# Side-chain changes in a nanobody designed against a plasmid stabilization protein

Target, a bacterial plasmid stabilization protein: MIISYSKTFEKKFSRYDKKLQEKIFQAIQNLPDGDVKKLTGNDIPPIYRMRVSKYRILFHMNEEEIKILKVDSRGDVYK

Starting nanobody, numbered sequentially along the chain: QVQLVESGGALVQPGGSLRLSCAASGFTSNTFMMRWYRQAPGKEREWVAAIFLSDGTTTYEDSVKGRFTISRDDARNTVYLQMNSLKPEDTAVYYCAARDYTFDPVVRILTLKDHWGQGTQVTVSS

Predicted starting complex, target first:
């Protein structure tokens, strides 16, 4: 399983404090498991949402790779 | 070479308790978490719980929160799953897994590798 990160994610992630960064990173390290839901839509590959505290992380996933797309508070991640 | 051996699976009554053990050996410096999974007949394997080896942080699948507890005995390289208030839907083969990671900070790629045990059967039935 290989996990890569978008520039959008990295920019937002870098602004969070160390404690939150560690919490989000631990949740990413547990992927594809955790509080994960497939989002509705016709995206290819499909988009998934992981919850971490009040934050949401969006990612693409197939059998071998995950690409982390965005992180933000609940509603903002969808903008 | 990481090796994992589960034990403790049994037949128990609904509402009962059971403790599973996972004896581990051959961890590398990159081994950072231990996990429990389960697979019921005709269903996909599902994650149950995880523990991070560095700080002991635990996380659980929602259906087992408050009923199951993952823990570790560092001195014996053993991970446990304490299962309380067991239900018939908890019937499954339970697998222990270890996860290694590497992170390349230049290309920012996280690589995860899983090692699996052979499983132990838990049956919850009258």

All structures and binding effects described here are computed predictions that would need experiments to confirm them.

Trial 1. Is T59Y predicted to improve, impair or maintain binding relative to the parent sequence, meaning the best design so far? Result: It is predicted to impair binding severely. The binder's T59, in CDR2, only grazes target N30. With tyrosine there, the nanobody cannot be placed reliably on the target. A large ring may not fit where the small threonine sits, though there is no dependable structure to show this. The starting nanobody remains the parent sequence.

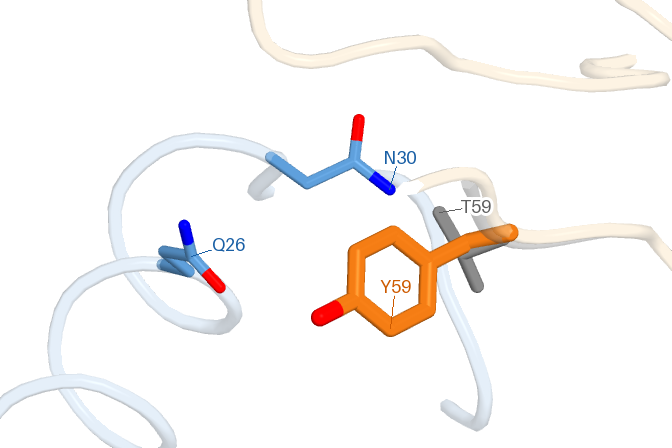
T59Y is overlaid on the parent's pose near target Q26 and N30, with the old side chain gray, the new one orange and target residues blue. The close-ups each come from a single predicted structure, whose polar contacts are dashed; the text counts only contacts that most of the models share.

Trial 2. Is the L110Y variant predicted to be a poorer binder than the parent sequence? Result: Yes, a far poorer one. The binder's L110, in CDR3, makes a backbone-to-backbone hydrogen bond with I3 in a target strand, while its side chain rests against target I3 and F25. The tyrosine variant has no trustworthy bound arrangement. Its long, rigid side chain is probably too much for this space between strand and helix.

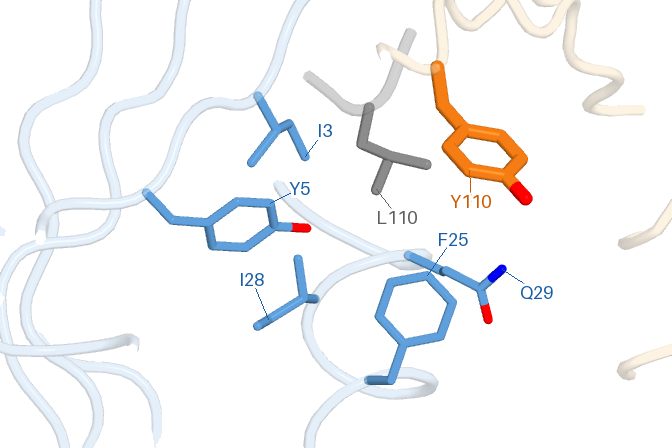
L110Y is overlaid on the parent's pose among target I3, Y5, F25, I28 and Q29.

Trial 3. Would you expect the Y101A variant to be an improvement on the parent sequence? Result: Yes, a large predicted improvement. Binder position 101, in CDR3, makes only glancing contact with target Q29 as either tyrosine or alanine, so the contacts do not explain the gain. One possibility is that removing the ring lets the loop settle more comfortably. Y101A is carried forward.

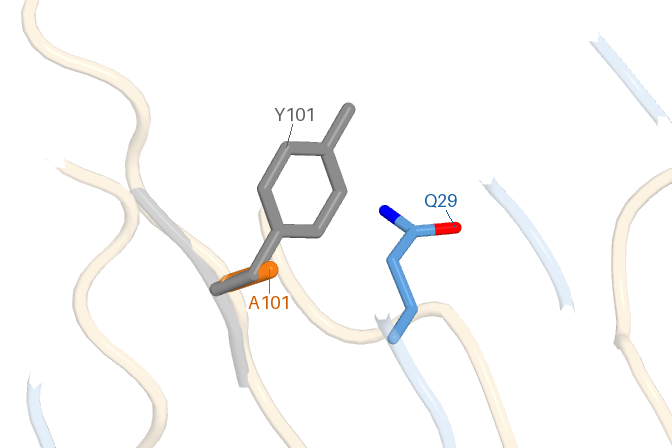
Y101A is shown beside target Q29.

Trial 4. Is L110I predicted to be harmful or helpful? Result: Very harmful, apparently. Both residues at binder position 110 make the backbone hydrogen bond to target I3. In this parent, however, the leucine side chain lies against I3, whereas isoleucine meets target Y5 and F25 instead. The two are equal in size and similarly hydrophobic, which points to shape: isoleucine branches at the beta carbon, next to the backbone, and leucine one carbon farther out.

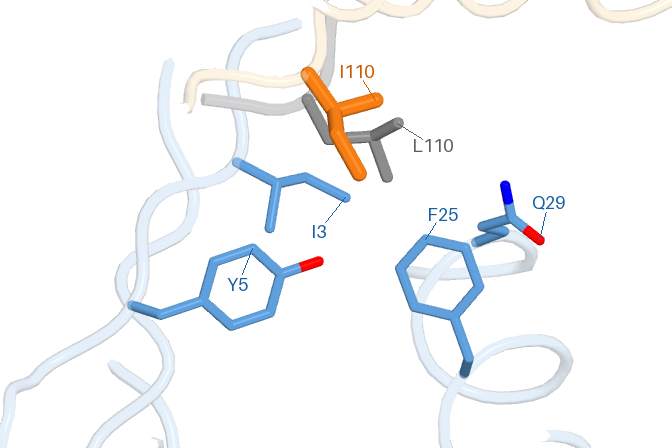
L110I is shown with target I3, Y5, F25 and Q29.

Trial 5. Should predicted binding with L110V be classed as increased, decreased or unchanged? Result: Greatly decreased. Valine replaces the CDR3 leucine that holds target I3 through both backbone and side chain, and no reliable complex emerges. Valine is beta-branched like isoleucine and also shorter, so it plausibly puts bulk near the backbone without reaching the surface that leucine covers.

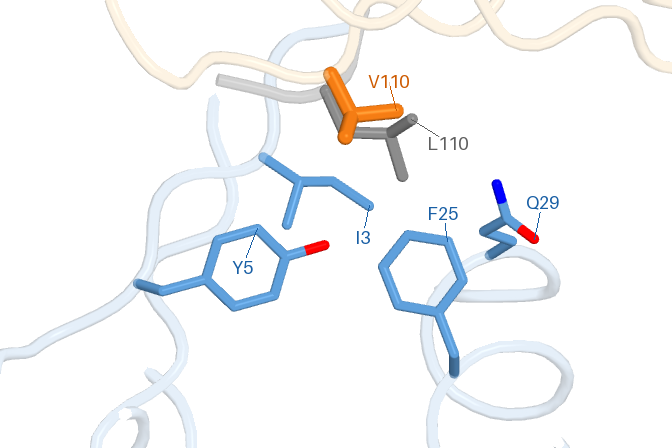
L110V is shown with target I3, Y5, F25 and Q29.

Trial 6. Does L110E strengthen or weaken the modelled complex? Result: It weakens it. The binder's glutamate keeps the backbone bond to target I3, but trades leucine's packing there for hydrogen bonds to target Y5 and Q29. These may not repay the cost of bringing a charge beside a hydrophobic patch. The setback is smaller than with isoleucine or valine, perhaps because glutamate, like leucine, is unbranched at the beta carbon.

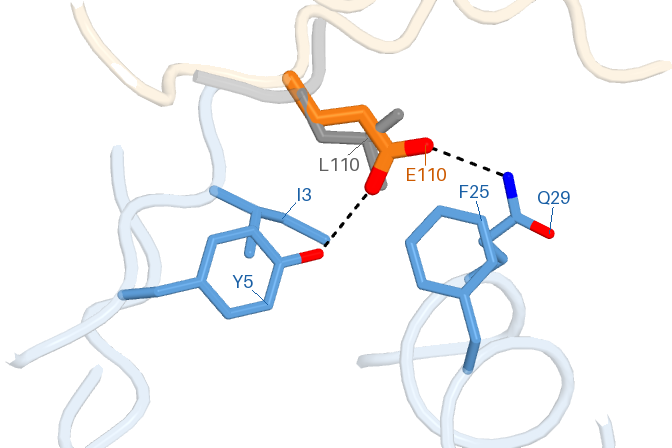
L110E is shown with target I3, Y5, F25 and Q29.

Trial 7. Is T59H expected to improve, impair or maintain binding? Result: It is expected to impair binding badly. The CDR2 threonine just brushes target N30, and the histidine variant cannot be positioned with any certainty. Histidine and tyrosine both bring a ring to this position and fare alike, suggesting that space is limited or that threonine supports the nanobody's local structure. The faint contact alone does not account for the loss.

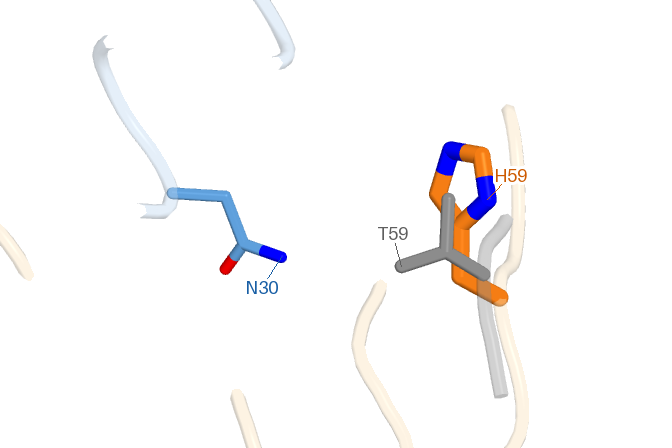
T59H is shown near target N30.

Trial 8. Is the F52Y variant predicted to be a poorer binder than the parent sequence? Result: No, a better one. The binder's F52, in CDR2, lies against Q26 on a target helix. Tyrosine preserves that packing and adds a hydrogen bond to the backbone of Q26. The gain probably comes from giving an already well-placed ring a hydroxyl within reach of a partner. F52Y joins Y101A in the parent sequence.

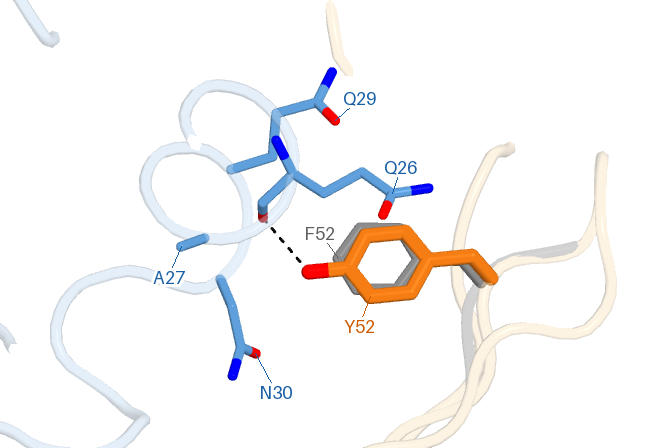
F52Y is shown with target Q26, A27, Q29 and N30.

Trial 9. With F52Y in place, would you expect L110I to improve on the parent sequence? Result: No, it is predicted to be a large step backward. The binder's leucine here contacts target I3 and F25. Isoleucine keeps the backbone bond and the F25 contact, but again exchanges packing against I3 for target Y5. Nearby, binder R108 stops packing against target E10, which suggests that the altered branching disturbs more of CDR3 than one residue.

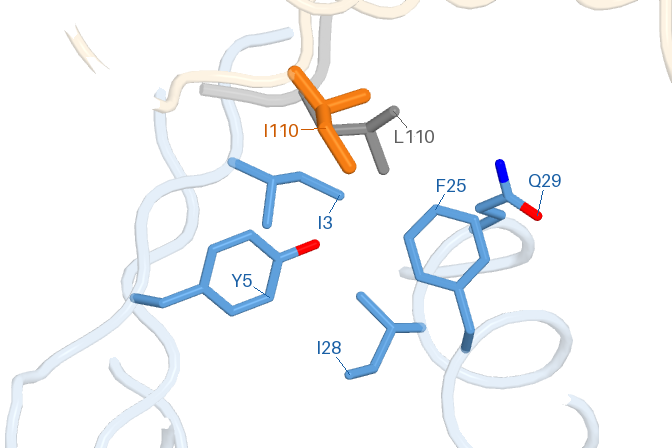
L110I is shown among target I3, Y5, F25, I28 and Q29.

Trial 10. Is D55N expected to be harmful or helpful? Result: Very harmful, apparently. The binder's D55, in CDR2, forms a hydrogen bond with target Q26, whereas asparagine hardly reaches that residue. The side chains are nearly the same size, but a charged carboxylate is generally a stronger hydrogen-bond acceptor than a neutral amide. Aspartate may therefore be the better partner for this glutamine.

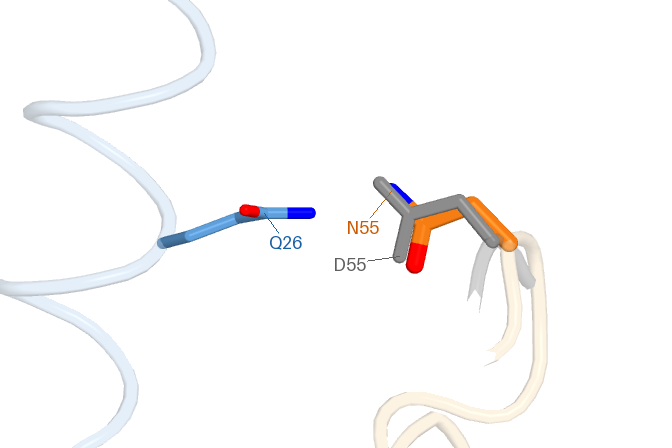
D55N is shown beside target Q26.

Trial 11. Is computed binding increased, decreased or unchanged by L112V? Result: Sharply decreased. The binder's L112, in CDR3, pairs its backbone with that of target M1 and lays its side chain against target M1 and I3. Valine keeps both interactions with M1 but loses I3. Being one carbon shorter, it seems unable to span the two hydrophobic residues on this strand.

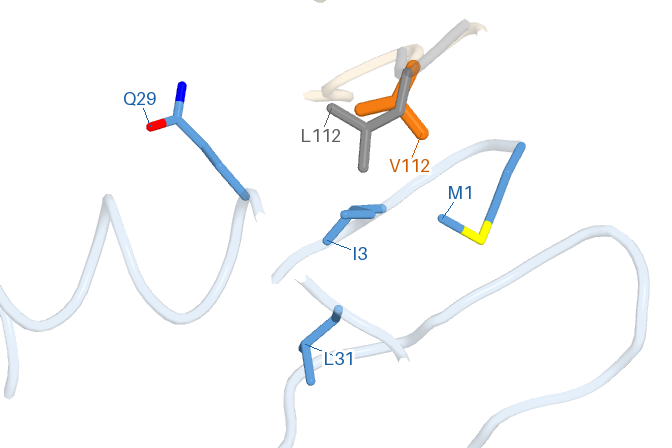
L112V is shown with target M1, I3, Q29 and L31.

Trial 12. Does R99S strengthen or weaken the predicted complex? Result: It weakens it greatly. The binder's R99, in CDR3, hydrogen-bonds to the backbone of target Q29 and L31, where a helix gives way to a loop. The serine variant yields no convincing bound structure. Helix ends of this kind expose carbonyl oxygens that suit arginine's several donor groups, and serine is presumably too short to reach them.

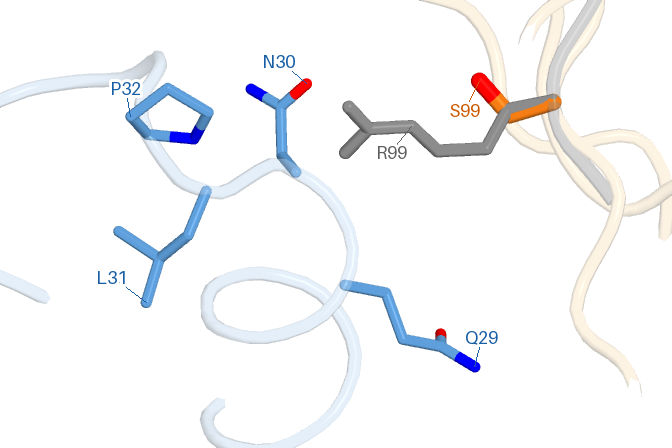
R99S is overlaid on the parent's pose near target Q29, N30, L31 and P32.

Trial 13. Is F32N predicted to improve, impair or maintain binding? Result: It is predicted to improve binding. The binder's F32, in CDR1, leans against target Q29, and asparagine replaces that contact with a hydrogen bond to the same residue. A small amide appears to match the polar glutamine better than a hydrophobic ring does at this position. F32N is carried forward with F52Y and Y101A.

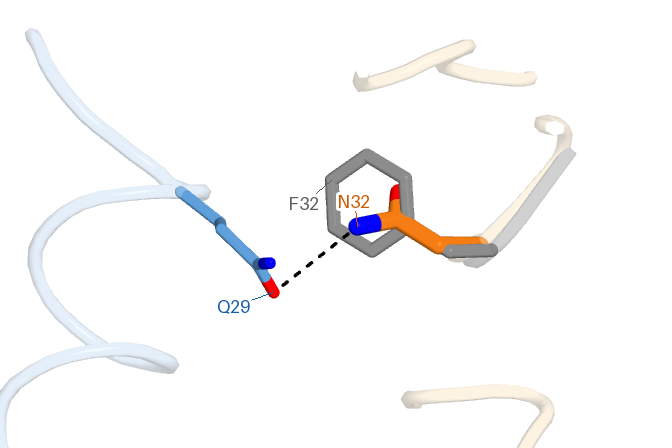
F32N is shown beside target Q29.

Trial 14. Is the M33H variant predicted to be a poorer binder than the parent sequence? Result: No, a roughly equivalent one. The binder's M33, in CDR1, covers target Q29 and N30, while histidine covers only Q29. Also lost are the hydrogen bonds from binder R35 to the target's N30 backbone and from binder Y37 to target D33, along with the packing of binder I109 against target I2. The contacts do not explain why this costs so little. The parent sequence keeps methionine.

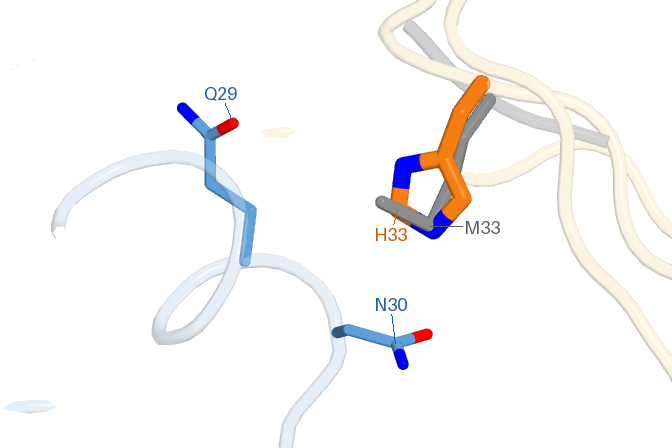
M33H is shown with target Q29 and N30.

Trial 15. Now that the parent sequence carries F32N, would you expect R99S to be an improvement? Result: No, a large predicted step backward. This time the variant can be placed, but binder S99 makes no consistent contact with the target. Arginine's bonds to the backbone of target Q29 and L31 are gone, and binder L112 no longer rests against target M1. Arginine may thus also help to seat the rest of CDR3.

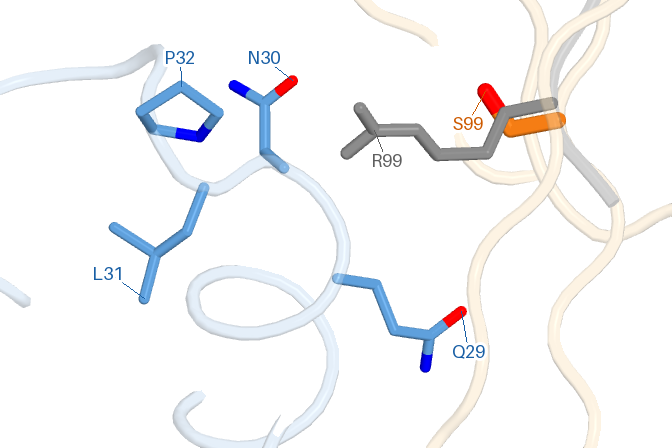
R99S is shown with target Q29, N30, L31 and P32.

Trial 16. Is R99T predicted to be harmful or helpful? Result: Very harmful, apparently. With threonine replacing the CDR3 arginine that bridges target Q29 and L31, the nanobody's position becomes uncertain. Threonine offers a hydroxyl at the same short distance as serine. Together, these changes suggest that polarity alone is insufficient here, and that arginine's reach, multiple donors or charge are needed.

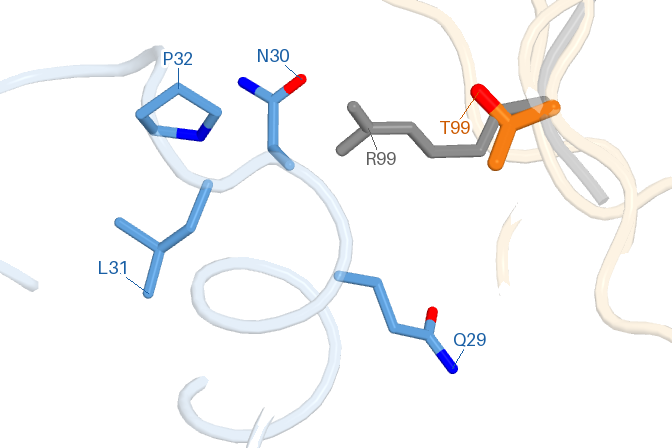
R99T is overlaid on the parent's pose near target Q29, N30, L31 and P32.

Trial 17. Should predicted binding with I109W be classed as increased, decreased or unchanged? Result: Decreased. The binder's I109, in CDR3, sits against target I2. Tryptophan retains that contact and extends along the strand to target S4, but binder R35 loses its hydrogen bond to the backbone of target N30. The larger ring may shift the nanobody enough that the extra local contact comes at a cost elsewhere.

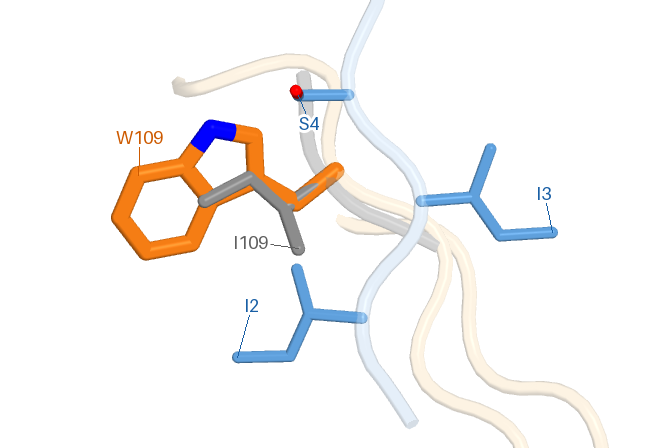
I109W is shown along target I2, I3 and S4.

Trial 18. Does A50L strengthen or weaken the modelled complex? Result: It weakens it greatly. The binder's A50, in CDR2, scarcely meets target N30, and leucine packs directly against it. However, binder R35 loses both of its hydrogen bonds to N30, and binder W47 loses contact with target G34. Leucine probably crowds these neighbours, whereas alanine leaves them room to reach the target.

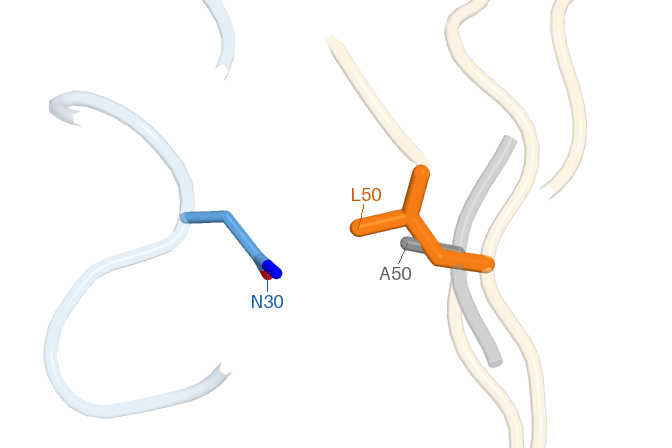
A50L is shown beside target N30.

The best design of the series is F32N+F52Y+Y101A, which has a confidently modelled interface and is predicted to bind far better than the starting nanobody.

Its sequence: QVQLVESGGALVQPGGSLRLSCAASGFTSNTNMMRWYRQAPGKEREWVAAIYLSDGTTTYEDSVKGRFTISRDDARNTVYLQMNSLKPEDTAVYYCAARDATFDPVVRILTLKDHWGQGTQVTVSS

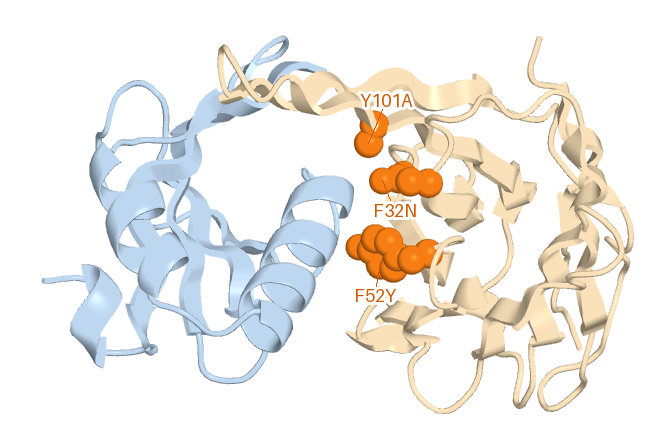
The whole final complex is shown with the target pale blue, the binder pale orange and the side chains of F32N+F52Y+Y101A as orange spheres.

What does this target want from a binder? Along the target's first strand, the predictions favor backbone pairing supported by hydrophobic side chains of a particular shape. Binder L110 and L112 bond to the backbones of target I3 and M1 respectively, and both pack against I3. Leucine outperforms every alternative tried at these positions. Beside them, isoleucine is preferred to tryptophan at binder position 109, and binder R108 forms a salt bridge with target E10.

Along the target helix and the following loop, the predictions favor well-placed hydrogen bonds. Binder Y52 and D55 engage target Q26, binder N32 engages target Q29, and the long arginine at binder position 99 reaches the backbone of target Q29 and L31. Binder R35, Y37 and W47 surround target D33, although they, like R108, are not varied in these trials. Binder position 33 accepts methionine or histidine about equally.

The predictions also favor small residues at binder positions 50, 59 and 101, where target contact is slight and the larger side chains tried fare much worse. They disfavor beta branching at 110 or 112, tyrosine or glutamate at 110, a short hydroxyl side chain at 99 and a neutral amide at 55, as well as added bulk that gains a contact while displacing the hydrogen bonds of binder R35.